Interviewer: The target is the antitoxin of a type II RES/Xre toxin-antitoxin system from Halopseudomonas.

Target sequence: MTQRYIPTPPDSDIQRSGIISTAILTELGLGTSAQELHQAVESGLTWSTFQRLMNIVSHNKKQLSAILHIPPATLDRRAKGGRFSTEESDRIVRYAKVLIAAESLFEGDRAAAILWLETPAKALGGKRPSDLISTSVGTSAVLDFIGRIEHGIIT

Starting minibinder: SKEELLSMIMILASRNERKRGKKGHKQFFKSNMTYSEIEEAIEKSGFFTEEELEKIKKKIKELQ

Backbone model:
């Protein structure tokens, strides 16, 4: 196995006991293991996955287009039966991972997690957490920030 | 940083809000607060246990 494990929420334990931390992946119709996610991203995610994400986060196509940096015209093409590219699929999985971590941070309160993701924070230079998932570096920064919160004060 | 600390405090307050049936933790925590203002707010807000207050106050001292 090459790169087989995608980092889970800030607690680095691969085998989290919290079913909450993987429920979003199941709702997206995705596997919950790193190997399964890698295969799904490599093969390209489907429009069905994107539709489920829109419902999970209560965001329309325009909002997710902006968050994921997938142009509206591209989304329109994917809606007609194409698969997302590997890069686009990776961005979707990155967003899902951040959402999982945020939901865990809020002890399963998904609405609070989504609101937090869309709220500018001075600690992030005035950016929303969702703004940072446009790059893998930004994604890591948000996940690290969540981890520091969970392990620094809350635990 | 102070901004990171404030974010941590607001998240913890939001988590604790459900336990107390209380809304509006944001009214106690504003941007540009001094460390002294933050310390007063965490005590007045009622969202934190004594253990949590002690941890937050310790972190404030470390950041000053």
């Amino acid at each position: 196995m090459t790169q087989r494990y995608i980092p889970t929420p800030p607690d680095s334990d691969i085998q989290r006991s919290g079913i909450i931390s993987t429920a979003i992946l199941t709702e997206l119709g995705l596997g919950t293991s790193a190997q399964e996610l890698h295969q799904a991203v490599e093969s390209g995610l489907t429009w069905s996955t994107f539709q489920r994400l829109m419902n999970i986060v209560s965001h329309n196509k325009k909002q997710l287009s902006a968050i994921l940096h997938i142009p509206p015209a591209t989304l329109d093409r994917r809606a007609k039966g194409g698969r997302f590219s590997t890069e686009e699929s990776d961005r979707i999985v990155r967003y899902a991972k951040v959402l999982i971590a945020a939901e865990s941070l809020f002890e399963g309160d998904r609405a609070a997690a989504i609101l937090w993701l869309e709220t500018p924070a001075k600690a992030l230079g005035g950016k929303r957490p969702s703004d940072l998932i446009s790059t893998s570096v930004g994604t890591s920064a948000v996940l690290d920030f969540i981890g520091r919160i969970e392990h620094g004060i809350i635990t | 940083s102070k901004e990171e600390l404030l974010s941590m405090i607001m998240i913890l307050a939001s988590r604790n809000e459900r336990k107390r049936g209380k809304k509006g933790h944001k009214q106690f925590f504003k941007s540009n607060m001094t460390y002294s203002e933050i310390e007063e707010a965490i005590e007045k807000s009622g969202f934190f246990t004594e253990e949590e207050l002690e941890k937050i106050k310790k972190k404030i001292k470390e950041l000053q």

Designer: Every structure and binding outcome here is computed, not measured.

Interviewer: What does changing the binder's serine 7 to methionine do?

Designer: It reduces predicted binding, so serine stays. Ser7, in helix 1, rests against the target's Phe145, whereas the mutant cannot be placed reliably. Methionine may fit poorly there.

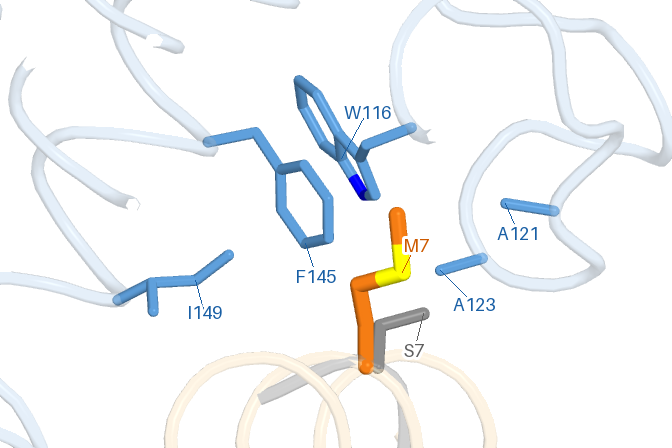
Serine 7 to methionine, overlaid on the parent's pose near target Phe145 and Ile149, with the old side chain gray, the new orange and target residues blue. Throughout, dashed lines are the polar contacts of just the one model drawn; some don't hold up in repeat predictions, and the text doesn't count them.

Interviewer: Would glutamate 4 to aspartate, with histidine 25 to phenylalanine, compromise the binder's hold?

Designer: No, the modelled hold tightens, making this the parent sequence. The shorter acid keeps its salt bridge to target Arg148 but leaves Phe145. Neither loop residue at 25 makes steady contact, while binder Met8 and Lys59 gain target Gly152. Either edit could be responsible.

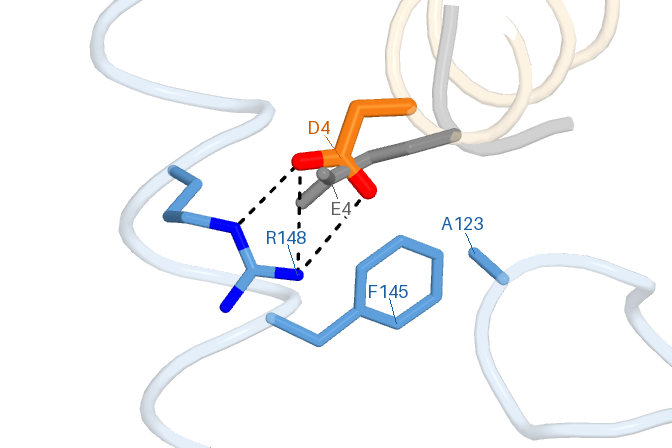
Glutamate 4 to aspartate, beside target Phe145 and Arg148.

Interviewer: Do serine 7 to alanine and serine 14 to alanine favour binding or disfavour it?

Designer: They favour it in the prediction, and both carry forward. Ala7 reaches target Ile149 as well as Phe145, and Ala14 settles against target Phe106, which serine only grazed. Alanine plausibly suits both the helix and this nonpolar surface.

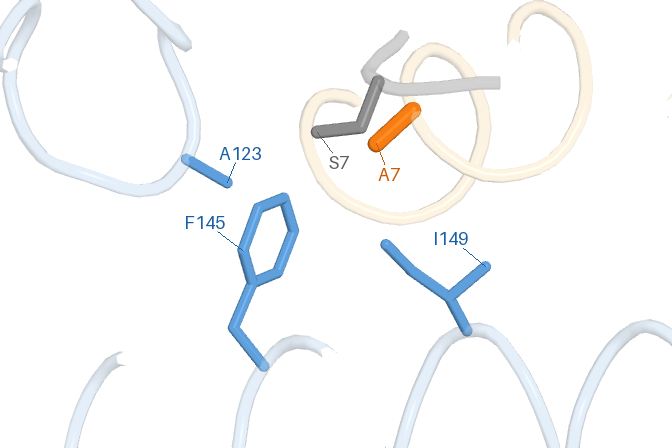
Serine 7 to alanine, beside target Phe145 and Ile149.

Interviewer: Does arginine 15 to tryptophan improve binding?

Designer: No, predicted binding is far worse. Arg15, in helix 1, forms a salt bridge with target Glu107 and a hydrogen bond to the target's Leu105 backbone. Bulky, uncharged tryptophan presumably cannot replace these, and no dependable pose emerges.

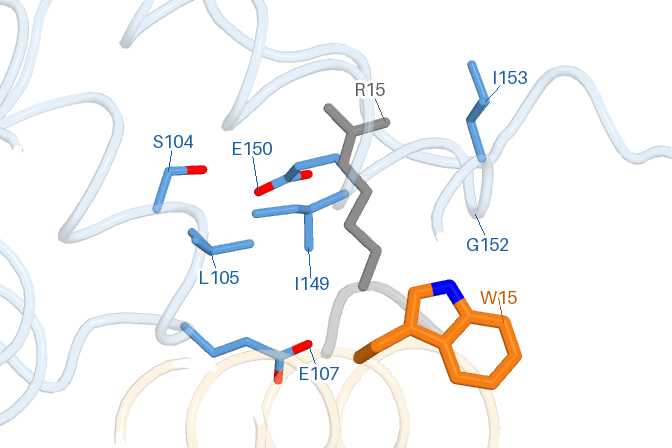
Arginine 15 to tryptophan, near target Leu105 and Glu107.

Interviewer: True or false: aspartate 4 to glutamate, with lysine 59 to tyrosine, would favour binding.

Designer: False; computed binding falls sharply, with no clear docking. In the parent, Asp4 pairs with target Arg148, and Lys59, in helix 3, hydrogen-bonds to target Thr155. Glutamate made that salt bridge earlier, so I suspect the tyrosine.

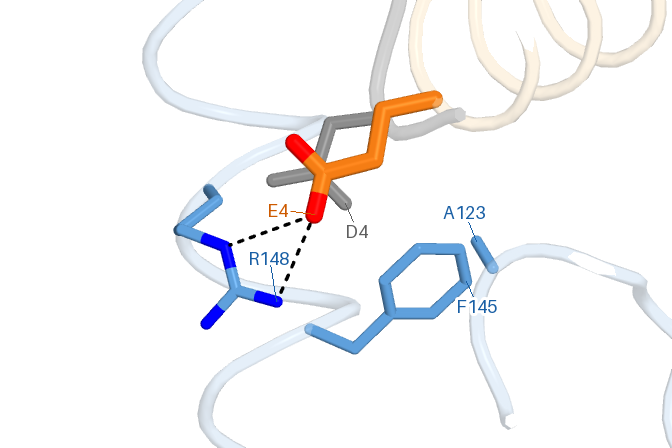
Aspartate 4 to glutamate, near target Arg148.

Interviewer: What follows from glutamate 3 to tryptophan plus lysine 59 to serine?

Designer: Much weaker predicted binding. Glu3, early in helix 1, lies against target Lys122 and Ala123, and Lys59 against target Gly152. The mutant's placement is uncertain, and disturbing either site might explain that.

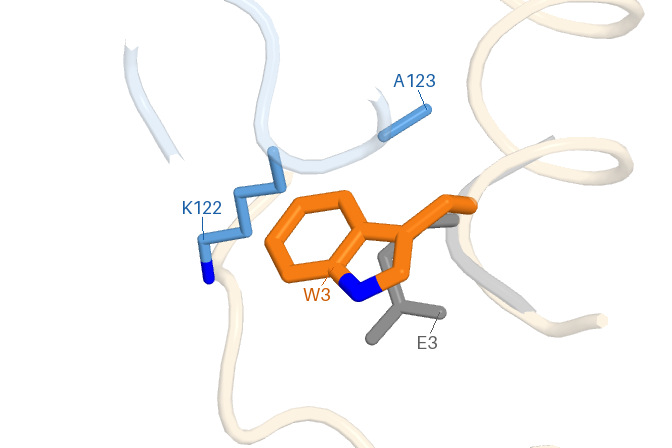
Glutamate 3 to tryptophan, overlaid on the parent's pose near target Lys122 and Ala123.

Interviewer: Would methionine 8 to isoleucine, with isoleucine 11 to valine, loosen the hold?

Designer: No, it is expected to tighten, and this becomes the parent sequence. Ile8 keeps target Ile149 and Gly152 but loses Ile153. Val11 keeps target Leu105, Phe106, Ile149 and Ile153 but loses Trp116. Compact branched side chains may fit this hydrophobic patch better, though the contacts alone don't explain the gain.

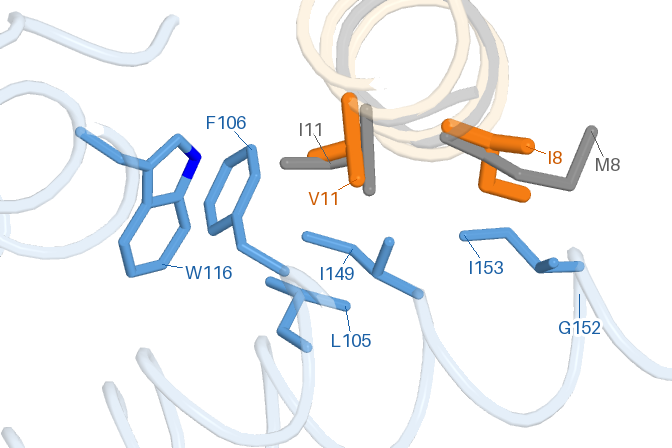
Methionine 8 to isoleucine and isoleucine 11 to valine, among target Leu105, Phe106 and Ile149.

Interviewer: Does glutamate 3 to methionine help or hinder?

Designer: It greatly hinders modelled binding, leaving no trustworthy pose. Glu3 sits by the target's Lys122 and Ala123, a loop that may prefer a polar neighbour.

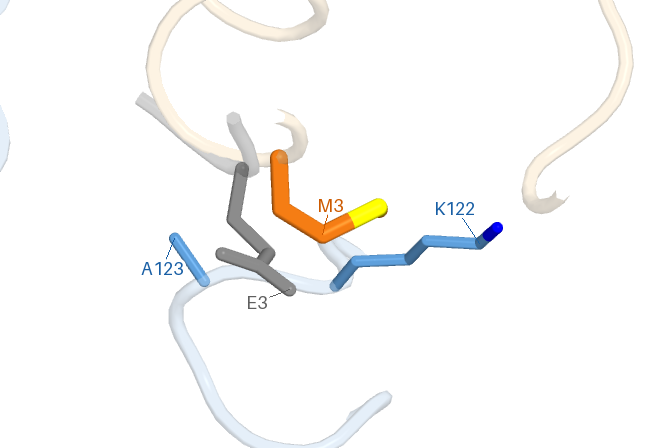
Glutamate 3 to methionine, overlaid on the parent's pose near target Lys122 and Ala123.

Interviewer: Does alanine 7 to glutamate, with isoleucine 8 to methionine, improve binding?

Designer: No, predicted binding worsens. Glu7 keeps alanine's contacts and adds a hydrogen bond to target Trp116, while Met8 trades target Ile149 for Ile153. That trade, or a charge beside nonpolar residues, could be the cost.

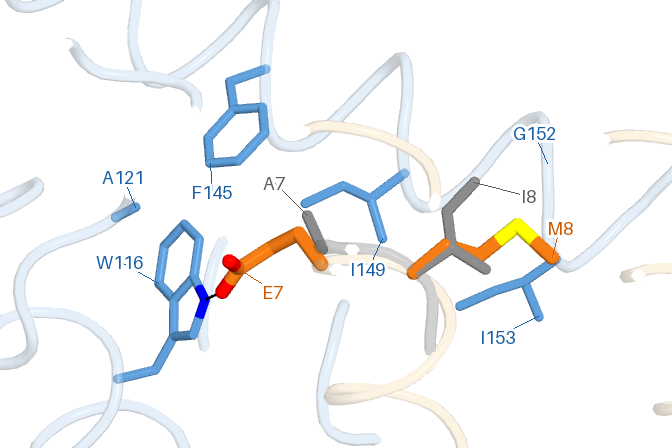
Alanine 7 to glutamate and isoleucine 8 to methionine, near target Trp116, Ile149 and Ile153.

Interviewer: True or false: glutamate 3 to glutamine, with lysine 59 to glutamate, would beat the parent sequence.

Designer: False; expected binding is far weaker, and the complex is poorly defined. Glu3 touches target Lys122, while Lys59 donates hydrogen bonds to the target's Thr155 and Gly152 backbone. A glutamate side chain cannot donate those, which may matter.

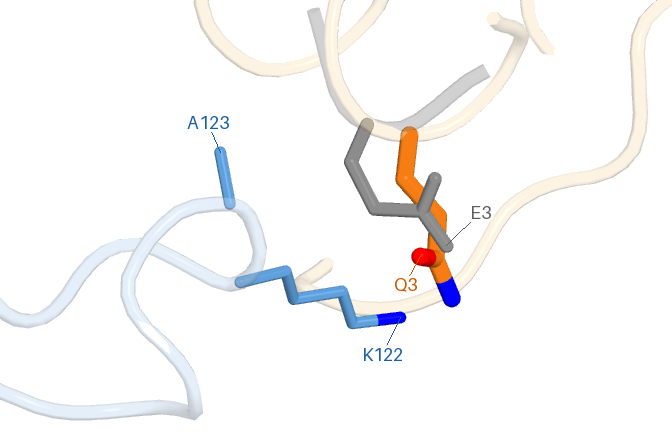
Glutamate 3 to glutamine, overlaid on the parent's pose near target Lys122 and Ala123.

Interviewer: Summarise the effect of arginine 18 to leucine with serine 31 to glutamate.

Designer: Predicted binding is about the same, so the parent stays. Leu18, in helix 1, still touches target Asp109 but loses the salt bridge, while loop residue Glu31 gains one with target Lys122. The two may cancel.

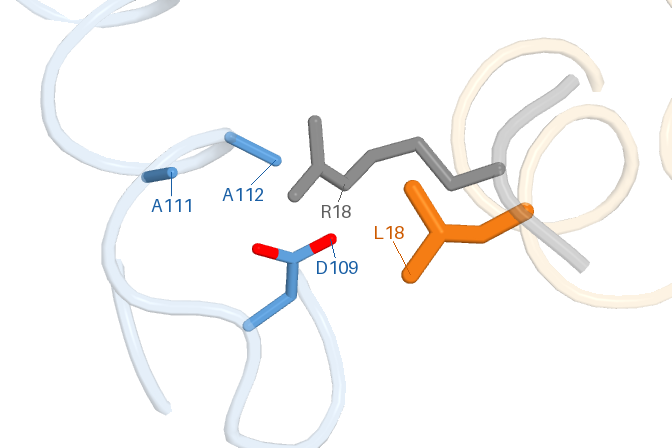
Arginine 18 to leucine, beside target Asp109.

Interviewer: Would alanine 13 to aspartate, with arginine 15 to phenylalanine, compromise the hold?

Designer: Yes, severely in the prediction, which finds no convincing arrangement. Ala13 has no steady target contact, so losing Arg15's bonds to target Glu107 and Leu105 seems the likelier cause, although aspartate could also unsettle helix 1.

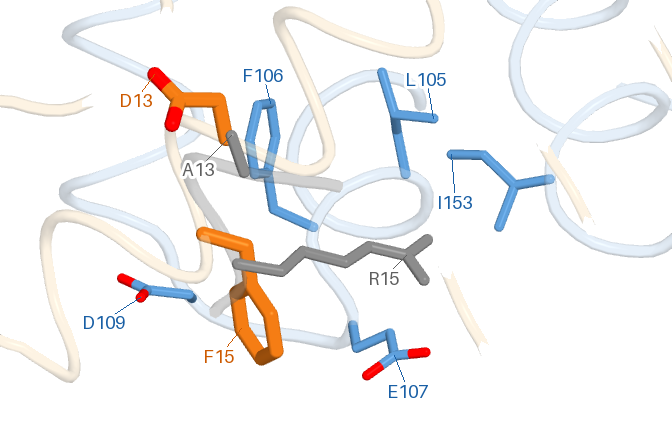
Alanine 13 to aspartate and arginine 15 to phenylalanine, with target Leu105 and Glu107.

Interviewer: Do alanine 7 to leucine and lysine 55 to glutamate favour binding?

Designer: They strongly disfavour computed binding, and the pose becomes unreliable. Ala7 nestles against target Phe145 and Ile149, whereas Lys55, in helix 3, only brushes target Ile153 and Ile154. Leucine may crowd its site, but the charge reversal could contribute.

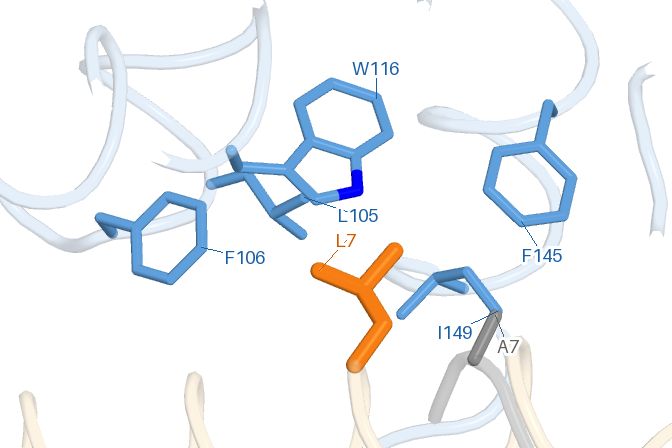
Alanine 7 to leucine, near target Phe145 and Ile149.

Interviewer: Does valine 11 to threonine, with phenylalanine 29 to valine, improve binding?

Designer: No, the prediction is roughly neutral, and neither is kept. Threonine, shaped like valine, meets the same hydrophobic target residues. Loop position 29 makes no steady contact either way.

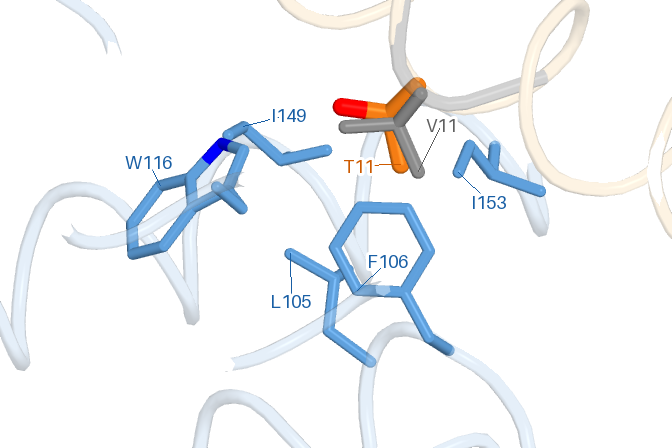
Valine 11 to threonine, among target Leu105, Phe106, Ile149 and Ile153.

Interviewer: True or false: glutamate 3 to glutamine alone would favour binding.

Designer: False; modelled binding hardly changes, so Glu3 stays. Glutamine keeps the contacts with target Lys122 and Ala123, suggesting the charge is dispensable. This points to lysine 59 to glutamate as the damaging edit in the earlier pair.

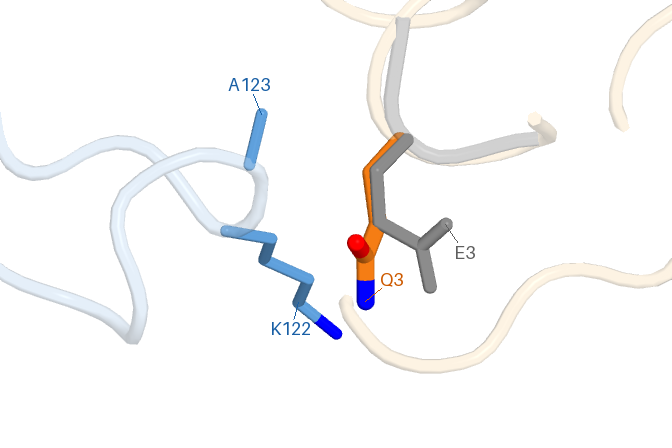
Glutamate 3 to glutamine, beside target Lys122 and Ala123.

Interviewer: What is the consequence of methionine 10 to asparagine?

Designer: Greatly enhanced predicted binding, giving a new parent sequence. Neither residue at this helix 1 position steadily touches the target. Elsewhere, binder Ile8 gains target Ile153, binder Arg15 and Phe25 gain target Phe106, and binder Lys19 loses its salt bridge to target Glu107. The effect looks indirect, and its cause is unclear.

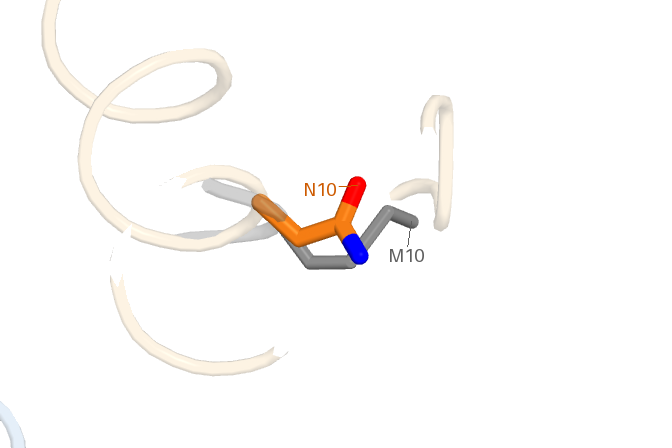
Methionine 10 to asparagine, with no target residue close enough to draw.

Interviewer: Would alanine 7 to glutamate alone weaken the hold?

Designer: Probably not; the computed hold is about the same, and Ala7 stays. Glu7 keeps target Phe145 and Ile149 and again hydrogen-bonds to target Trp116, so a larger residue can fit. That casts suspicion on Met8 in the earlier pair, though the parent differed.

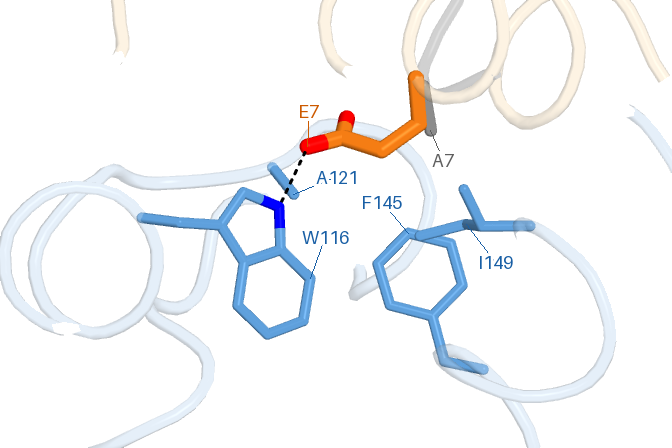
Alanine 7 to glutamate, beside target Trp116, Phe145 and Ile149.

Interviewer: Which design is best overall?

Designer: The one carrying Asp4, Ala7, Ile8, Asn10, Val11, Ala14 and Phe25, predicted to bind far better than the start: SKEDLLAIINVLAARNERKRGKKGFKQFFKSNMTYSEIEEAIEKSGFFTEEELEKIKKKIKELQ

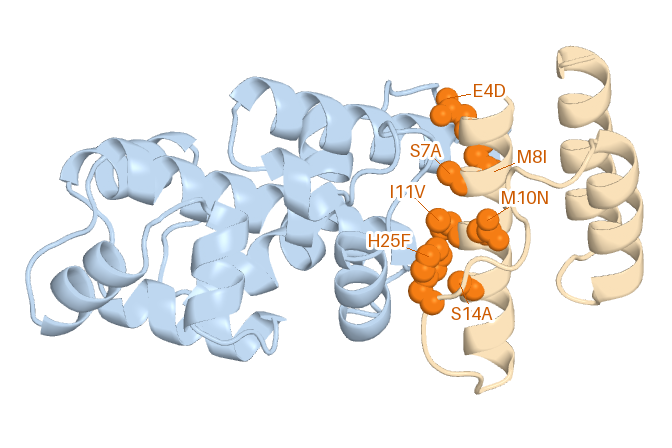
The final complex, with the target pale blue, the binder pale orange and side chains that differ from the start as orange spheres.

Interviewer: What does this target want from a binder?

Designer: The predictions favour compact side chains at binder positions 7, 8 and 11, covering the target's hydrophobic Leu105, Phe106, Phe145, Ile149 and Ile153, with binder Phe25 against target Phe106 and Trp116. Around that core, they favour an acid at 4 for target Arg148, arginine at 15 for target Glu107, lysine at 59 for target Gly152 and Thr155, and glutamate or glutamine at 3. Away from the contact surface, they prefer asparagine to methionine at 10.

They argue against aromatics at 15, methionine at 3 or 7, and replacing Lys59, although that residue only changes alongside other edits.